# Fitting a Helical Minibinder to an Arm DNA-Binding Domain

A tryptophan lies exposed on a β-strand of the target, an Arm DNA-binding domain-containing protein from Flavobacteriaceae. Around it are a leucine, arginines and loops rich in polar groups. An 80-residue minibinder lays two helices across this surface.

Target sequence: MKTTQTFSVLFWLKQSSIKNGKAPLYARITVNGKRAELSLKRKVLVSEWDSNKSRLKGLGDEAKLLNEFLKQISADLFGVYQNLKRDGKLITSSIIKSRYLGEDDSRHALTDIIDYHNIHMKSR

Starting binder: MSLLEIIKRFFEEDVPENISKFIEDQEKLIEAYKKTDDKEAKKQIILALINNINQFKKELEFAYEQFIEQVKEELKKELQ

Here is the predicted structure of the unmutated complex.
């Protein structure tokens, strides 16, 4: 019997992969203490990233746009979690990641291309 | 998972894993710093080293918040 269901998302930069002042942006999905990580296919200026708040600094249009994108990703991941919970299905961070990547790719031209590439590279 | 198992997992697995990731990332950044001769690239790596310290703090806080939530939920379940 499972005791609890917890869900949360953390956005972070892979600082060790810095190139030209930018580092890749990731989301960490945690369900019941187990985590899965997914690339957001964005590079962010390290100088403009607020690691304490897990978002871009400032009030400029670029920061506002990326920060809203992060809010939307968080909402979409939570929506996947809630749908699985409502349907009584198995909930893991890996399942949420997998389902999100399929759903997100179908809504974005870039994510459609990336999802096809990632899936076929993994299986091939 | 029992309350004791939740506590042990956090202190014996989650915290050490975060420390190991931080050390590994800092080592990679330090090596990258040594390999580059470009002054501007060195400045960017220093910013990344500092930012990674702040990110480590945030990752520990995130793990701690998850841990506290698991404790609260387990206590609520046991007291019902």
């Amino acid at each position: 019997m499972k005791t609890t269901q917890t869900f949360s998302v953390l956005f972070w930069l892979k600082q060790s992969s810095i190139k030209n002042g930018k580092a890749p942006l990731y989301a960490r999905i945690t369900v019941n203490g187990k985590r899965a990580e997914l690339s957001l296919k964005r590079k962010v200026l390290v100088s403009e990233w607020d690691s304490n708040k897990s978002r871009l600094k400032g009030l400029g249009d670029e920061a506002k746009l990326l920060n809203e994108f992060l809010k939307q990703i968080s909402a979409d991941l939570f929506g996947v979690y809630q749908n699985l919970k409502r349907d009584g299905k198995l909930i893991t961070s890996s399942i949420i990641k997998s389902r999100y990547l399929g759903e997100d790719d179908s809504r974005h031209a870039l994510t459609d291309i990336i999802d096809y590439h990632n899936i076929h590279m993994k299986s091939r | 998972m029992s309350l004791l198992e939740i506590i042990k997992r956090f202190f014996e697995e989650d915290v050490p894993e975060n420390i190991s990731k931080f050390i590994e990332d800092q080592e990679k950044l330090i090596e990258a710093y040594k390999k580059t001769d470009d002054k501007e690239a060195k400045k960017q790596i220093i910013l990344a080293l500092i930012n990674n310290i702040n990110q480590f703090k945030k990752e520990l806080e995130f793990a701690y918040e998850q841990f506290i939530e698991q404790v609260k939920e387990e206590l609520k379940k046991e007291l019902q």

All structures and binding effects here come from computation, with no measurement behind them. Every mutation is in the binder, and each variant is built on the running best, initially the starting design.

## 1. L29H, N52H, K58R and Q66V

L29H, N52H, K58R and Q66V together send predicted binding far below the running best. Originally, binder Leu29 and Asn52 touch the target's Gln15 loop, Lys58 hydrogen-bonds to the backbone of target Asn52, and Gln66 bonds to target Ser8. Valine cannot make that last bond, but the variant has no reliable modelled pose, so no mutation can be singled out.

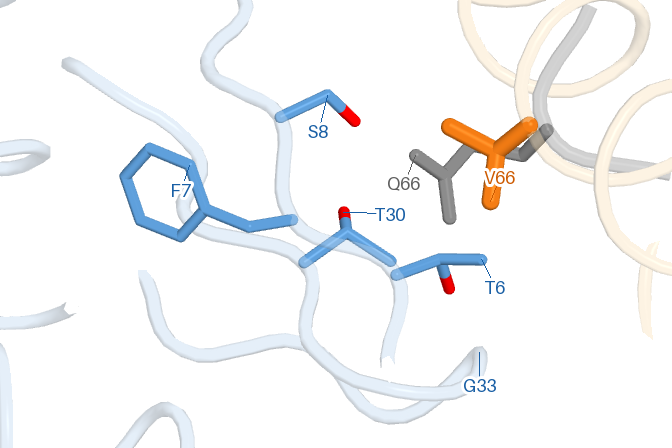
Q66V overlaid on the earlier pose near target Thr6, Ser8 and Thr30, with the old side chain gray, the new one orange and target residues blue. Only one of the repeated predictions is pictured each time, with dashes for its possible hydrogen bonds; the text follows the consensus of the predictions, so the two can differ.

## 2. F10Q, I53T and F62M

Applied to this binder, F10Q, I53T and F62M are predicted to be highly detrimental, leaving the pose uncertain. Binder Phe62 normally covers target Ser8, Val9 and Leu10. Binder Phe10 and Ile53 make no steady target contact, although polar replacements might destabilize the binder's own fold.

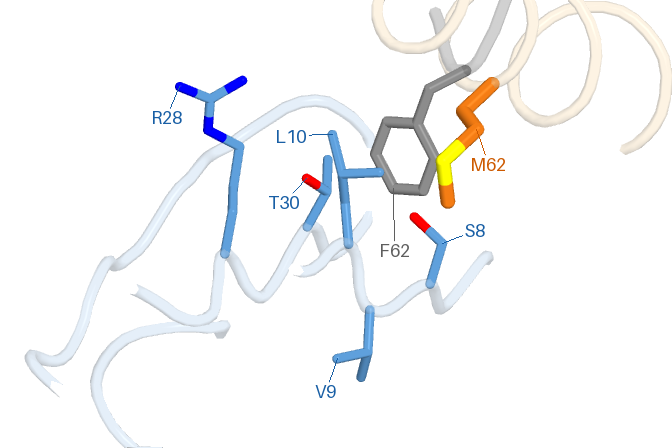
F62M beside target Ser8, Val9 and Leu10.

## 3. L3E, D25E and L49M

With L3E, D25E and L49M in place, predicted binding falls sharply, and no dependable pose emerges. Of the original residues, only binder Asp25 consistently touches the target, at Ser16. The two leucines may support the binder's helices, but the contacts do not explain the loss.

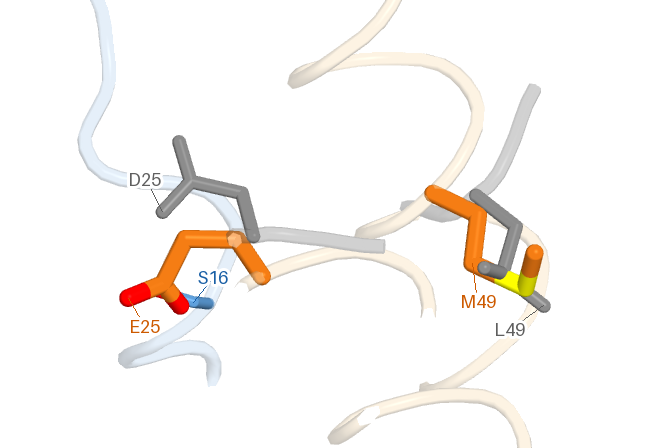
D25E and L49M overlaid on the earlier pose, with target Ser16.

## 4. F62I

F62I on the binder brings predicted binding down against the running best. Isoleucine keeps contact with target Ser8 and Leu10 and trades Val9 for Thr30. Elsewhere, binder Asp14 gains a salt bridge to target Lys34, while binder Asn51 loses its packing against target Val46. A branched side chain probably covers this strand less well than a broad, flat ring.

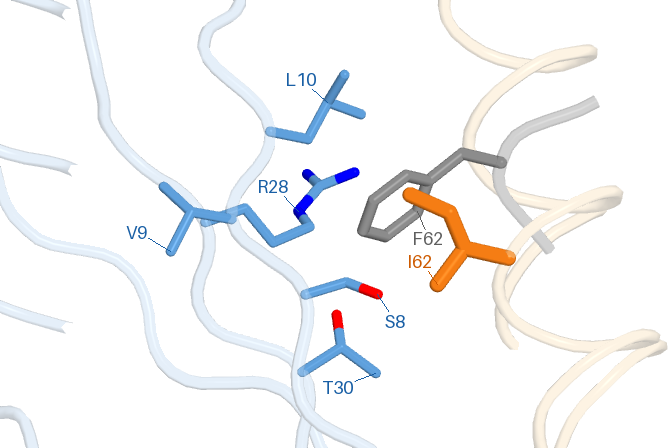
F62I among target Ser8, Val9, Leu10 and Thr30.

## 5. D25E, A48F and F62M

D25E, A48F and F62M are predicted to be very damaging to binding. They lengthen the acid beside target Ser16, put a bulky ring where alanine meets target Ile18, and remove the ring over target Leu10. Crowding and lost coverage are both plausible, but the pose is too uncertain to tell.

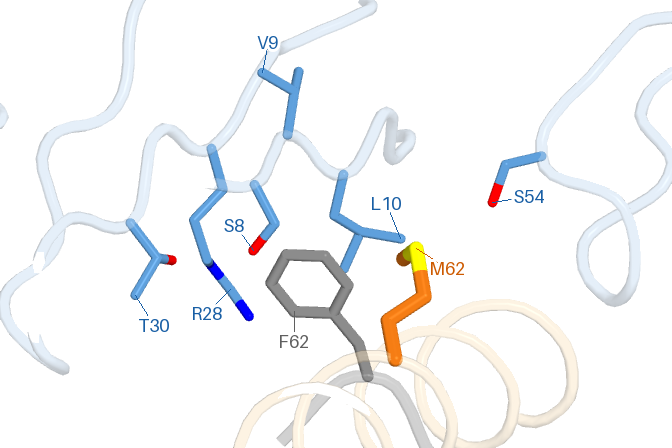
F62M overlaid on the earlier pose near target Ser8, Val9 and Leu10.

## 6. D25E, Q66D and E69K

With D25E, Q66D and E69K in place, predicted binding rises. Where binder Asp25 merely touched target Ser16, the longer Glu25 hydrogen-bonds to its side chain and to the backbone of Gln15 and Ser16. Binder Asp66 gives up glutamine's contacts with target Ser8 and Thr30 for hydrogen bonds to Thr6 and the Gly33 backbone. Binder Lys69 rests against target Thr6, as glutamate did.

The new bonds plausibly secure both ends of the interface, though the credit cannot be divided. This variant becomes the running best.

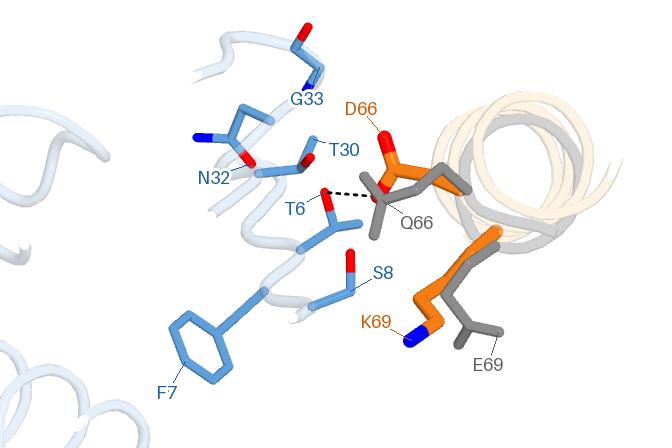
Q66D and E69K near target Thr6, Ser8, Thr30 and Gly33.

## 7. E25S, L29Q and E73L

E25S, L29Q and E73L drive predicted binding far down, with no trustworthy pose. Serine is probably too short to reproduce binder Glu25's bonds to the target's Gln15–Ser16 loop. The variant also makes the leucine against that loop polar and replaces the glutamate beside target Thr4, so the causes are entangled.

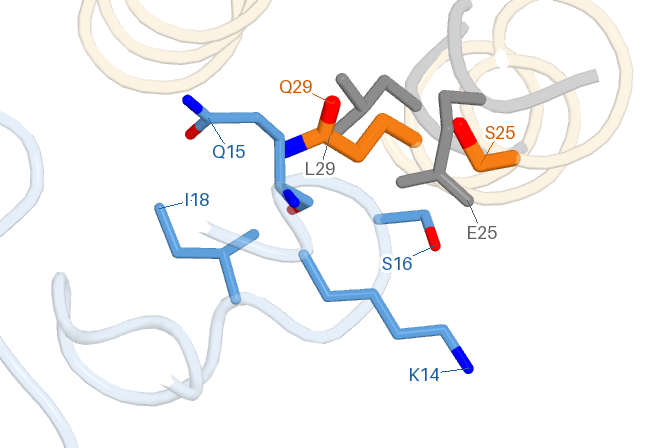
E25S and L29Q overlaid on the earlier pose beside target Gln15 and Ser16.

## 8. R9M, K28E, A63V and K77S

R9M, K28E, A63V and K77S are predicted to be strongly detrimental, and the binder's placement becomes unclear. Methionine cannot replace binder Arg9's hydrogen bond to the backbone of target Asn32. The other mutations reverse a charge beside target Ser16, add bulk near Arg35 and shorten the lysine reaching Lys2 and Thr4. Any of these could contribute.

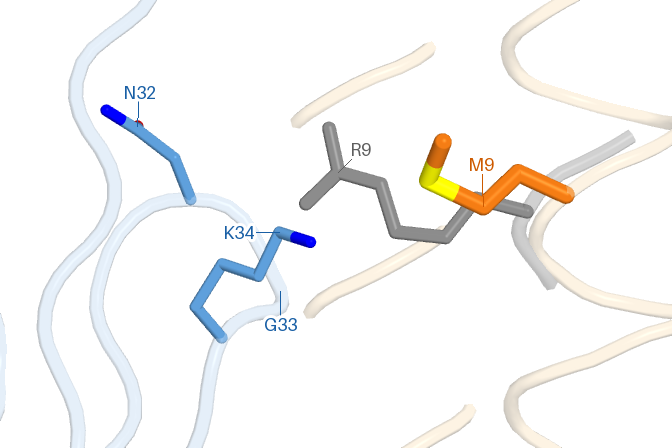
R9M overlaid on the earlier pose near target Asn32, Gly33 and Lys34.

## 9. K77V

With K77V in place, predicted binding stays about level. Binder Lys77 touches target Lys2 and hydrogen-bonds to Thr4, whereas valine only grazes Met1. These contacts at the target's N-terminus seem to be worth little. The running best is unchanged.

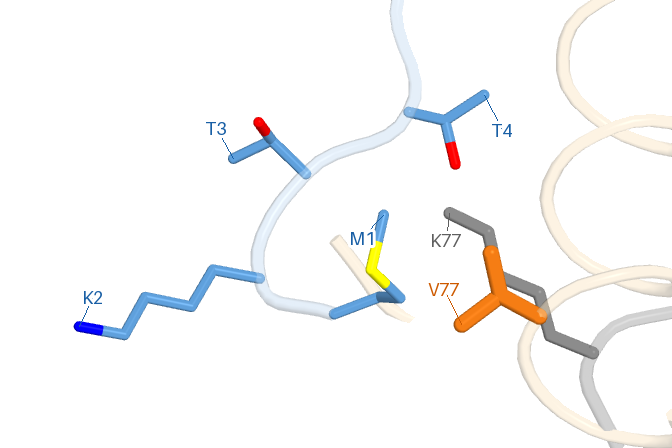
K77V beside target Met1, Lys2 and Thr4.

## 10. K77R

K77R leaves predicted binding essentially flat against the running best. Arginine preserves the charge but only brushes target Thr4, and binder Gln70 loses contact with target Thr6. Similar outcomes for such different side chains suggest a tolerant position. Lysine is retained.

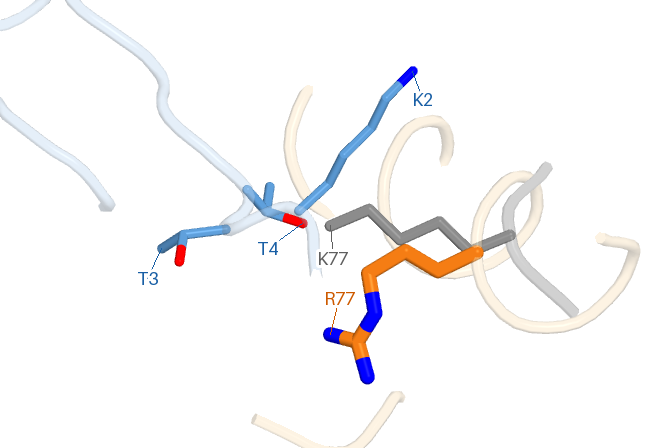
K77R beside target Lys2, Thr3 and Thr4.

## 11. D14Q

D14Q is predicted to be beneficial for binding the target. Binder Asp14 scarcely reaches target Gly33 and Arg35, while Gln14 lies against Gly33 and hydrogen-bonds to its backbone. The longer, neutral amide, which can donate as well as accept hydrogen bonds, appears to suit this turn. Binder Lys77 loses its bond to target Thr4, but the variant still becomes the running best.

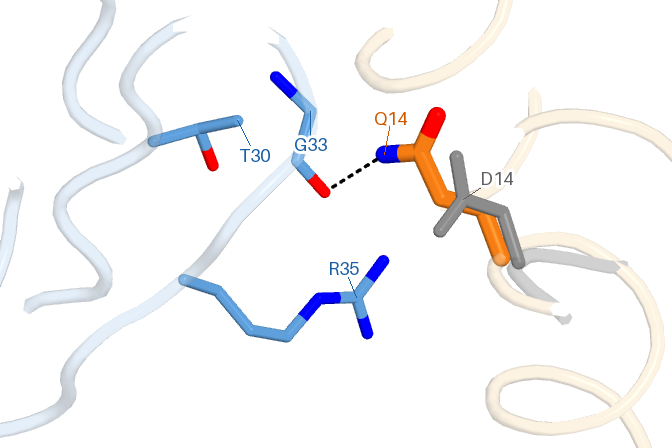
D14Q near target Thr30, Gly33 and Arg35.

## 12. I6L, Q44I, E59V and K77E

With I6L, Q44I, E59V and K77E in place, predicted binding falls steeply, and the pose is unresolved. Binder Glu59 forms a salt bridge with target Arg28, to which valine offers no polar partner. Binder Gln44 touches target Gly21, while Ile6 and Lys77 have little contact to lose. Arg28 is a reasonable suspect, but its role is not isolated.

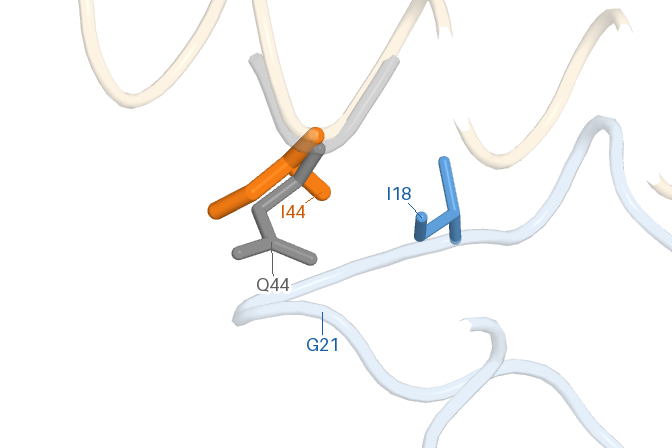
Q44I overlaid on the earlier pose near target Ile18 and Gly21.

## 13. K21L, N52M and E59K

K21L, N52M and E59K push predicted binding far below the running best. Leucine removes a positive charge near target Arg28, but Lys59 introduces another in place of the salt bridge. Methionine replaces the asparagine touching target Gln15. Repulsion from Arg28 is plausible, though there is no credible pose to confirm it.

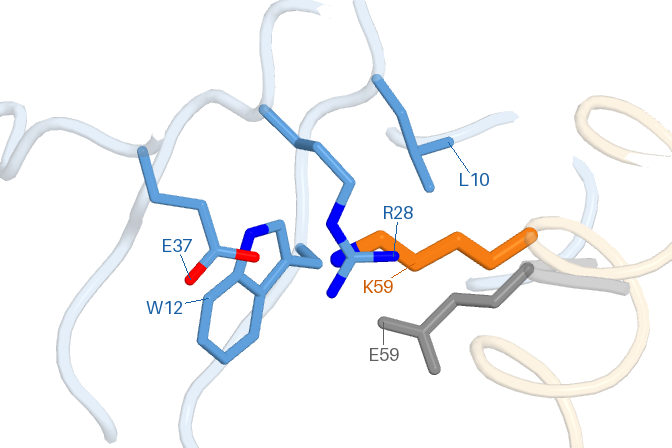
E59K overlaid on the earlier pose near target Leu10, Trp12 and Arg28.

## 14. Q14D, A48G, N51Q and Q70E

Q14D, A48G, N51Q and Q70E are predicted to be severely detrimental, with no settled pose. Binder Asn51 normally hydrogen-bonds to target Gln15, Ser51 and the backbone of Val46 and Trp49, a network that a longer amide may not fit. The variant also undoes D14Q, puts helix-weakening glycine beside target Ile18, and adds charge near target Thr6 and Asn32.

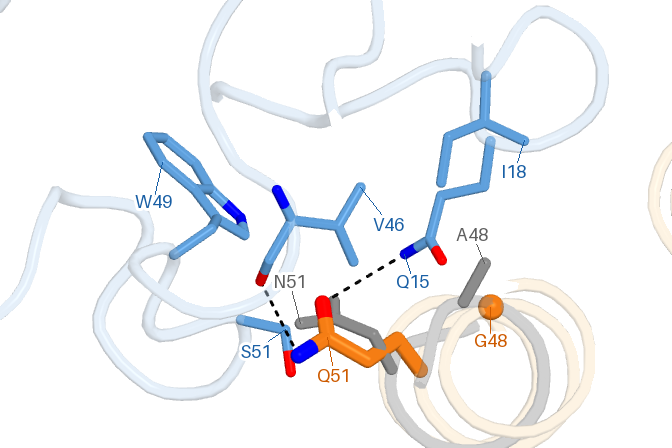
N51Q and A48G near target Gln15, Ile18, Val46, Trp49 and Ser51.

## 15. E59S

With E59S in place, predicted binding falls a long way. Serine hydrogen-bonds to target Arg28 but loses glutamate's salt bridge and its packing against Arg28 and Leu10. Binder Arg9 and Gln70 also lose contact with target Gly33 and Thr6, respectively. In this setting, with binder Lys21 close to Arg28, the acid may be needed to offset neighbouring positive charges.

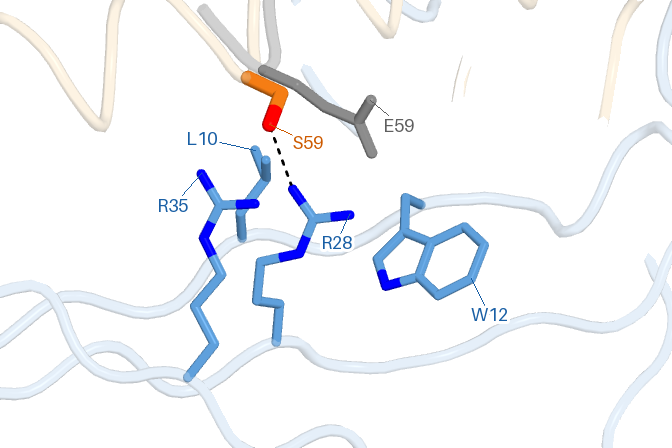
E59S among target Leu10, Trp12, Arg28 and Arg35.

## 16. D66E

D66E takes predicted binding far down against the running best. Binder Asp66 hydrogen-bonds to target Thr6 and the Gly33 backbone, whereas glutamate only skims Thr6, Phe7 and Ser8. Binder Gln14 loses its bond to Gly33 as well. Since the charge is unchanged, the extra methylene probably carries the carboxylate past its partners.

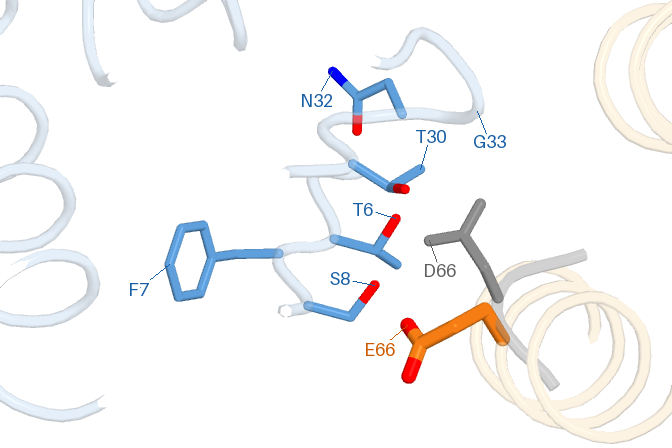
D66E near target Thr6, Phe7, Ser8 and Gly33.

## 17. F62M

On its own, F62M is predicted to be highly detrimental. Of the phenylalanine's contacts with target Ser8, Val9 and Leu10, methionine keeps only Leu10. Binder Arg9 loses contact with target Gly33, and Glu25 loses its bond to the target's Gln15 backbone. As with isoleucine, hydrophobicity seems insufficient without the ring's shape. This mutation may also have hurt variants 2 and 5.

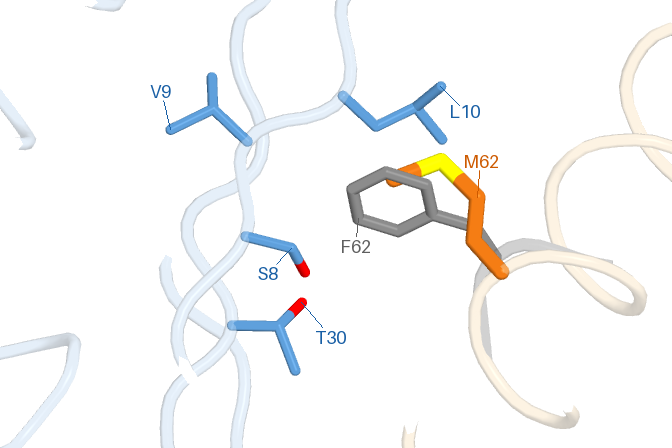
F62M beside target Ser8, Val9, Leu10 and Thr30.

## 18. N18T, K21Q, Q44N and E59S

With N18T, K21Q, Q44N and E59S in place, predicted binding rises, giving a new running best. Binder Gln21 hydrogen-bonds to target Arg28, where lysine had presented a like charge, and Ser59 bonds to the same arginine. Binder Thr18 preserves a bond to target Arg35, and Asn44 still touches target Gly21. Elsewhere, binder Asn54 gains a bond to target Ser51, Ala48 shifts from target Ile18 to Gln15, and Gln14 loses its bond to target Gly33.

E59S alone is costly, so its effect evidently depends on context. Removing Lys21 may make the balancing acid unnecessary, although no variant tests that pair separately.

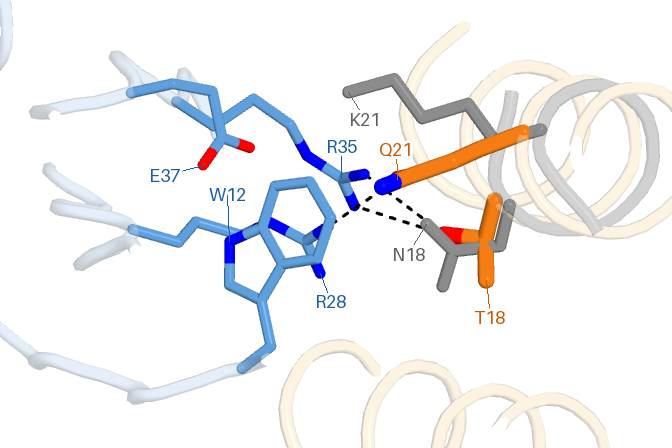
K21Q and N18T near target Trp12, Arg28 and Arg35.

## 19. E25N, F62Y and K77G

E25N, F62Y and K77G send predicted binding far down, leaving no reliable pose. Asparagine lacks the reach and charge of binder Glu25 at the target's Gln15–Ser16 loop, and tyrosine adds a hydroxyl to the ring over target Ser8 and Leu10. Glycine replaces a lysine with only glancing contacts. The individual effects cannot be separated.

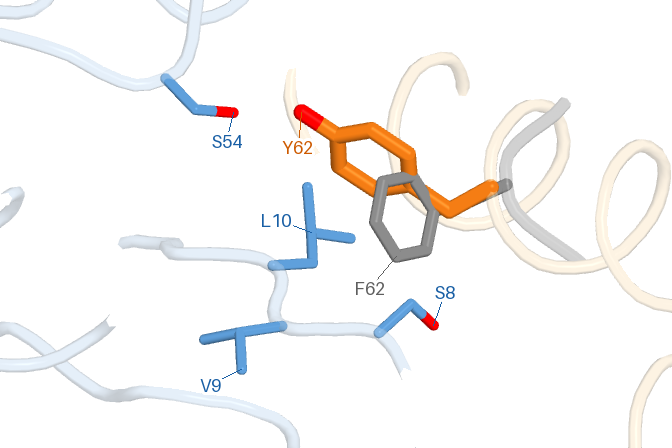
F62Y overlaid on the earlier pose near target Ser8, Val9 and Leu10.

## What the target wants from a binder

Variant 18 is the best overall, with a confidently modelled interface and predicted binding far above the start. It carries D14Q, N18T, K21Q, D25E, Q44N, E59S, Q66D and E69K.

Final binder: MSLLEIIKRFFEEQVPETISQFIEEQEKLIEAYKKTDDKEAKKNIILALINNINQFKKSLEFAYEDFIKQVKEELKKELQ

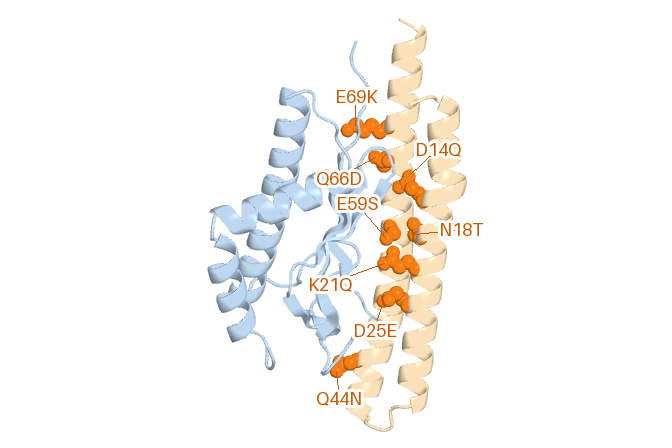
The final complex, with the target pale blue, the binder pale orange and side chains that differ from the start as orange spheres.

The predictions favor phenylalanine at binder position 62 over target Ser8 and Leu10, surrounded by polar side chains of well-matched length. These include a short acid at 66 for target Thr6 and Gly33, glutamine at 14 beside Gly33 and, on less direct evidence, a long acid at 25 for the Gln15–Ser16 loop.

Binder positions 21 and 59 are best chosen together: target Arg28 accommodates lysine with glutamate, and the preferred design offers it neutral glutamine with serine. Binder Glu17 and Thr18 engage target Arg35, Arg9 bonds to the target's Asn32 backbone, Asn51 meets target Val46 and Ser51, and Gln55 lies against target Trp12, although none is tested alone. Position 77 appears permissive.

The predictions argue against aliphatic replacements for the ring at 62, a longer acid at 66, and removing the acid at 59 while Lys21 remains beside the target's arginine.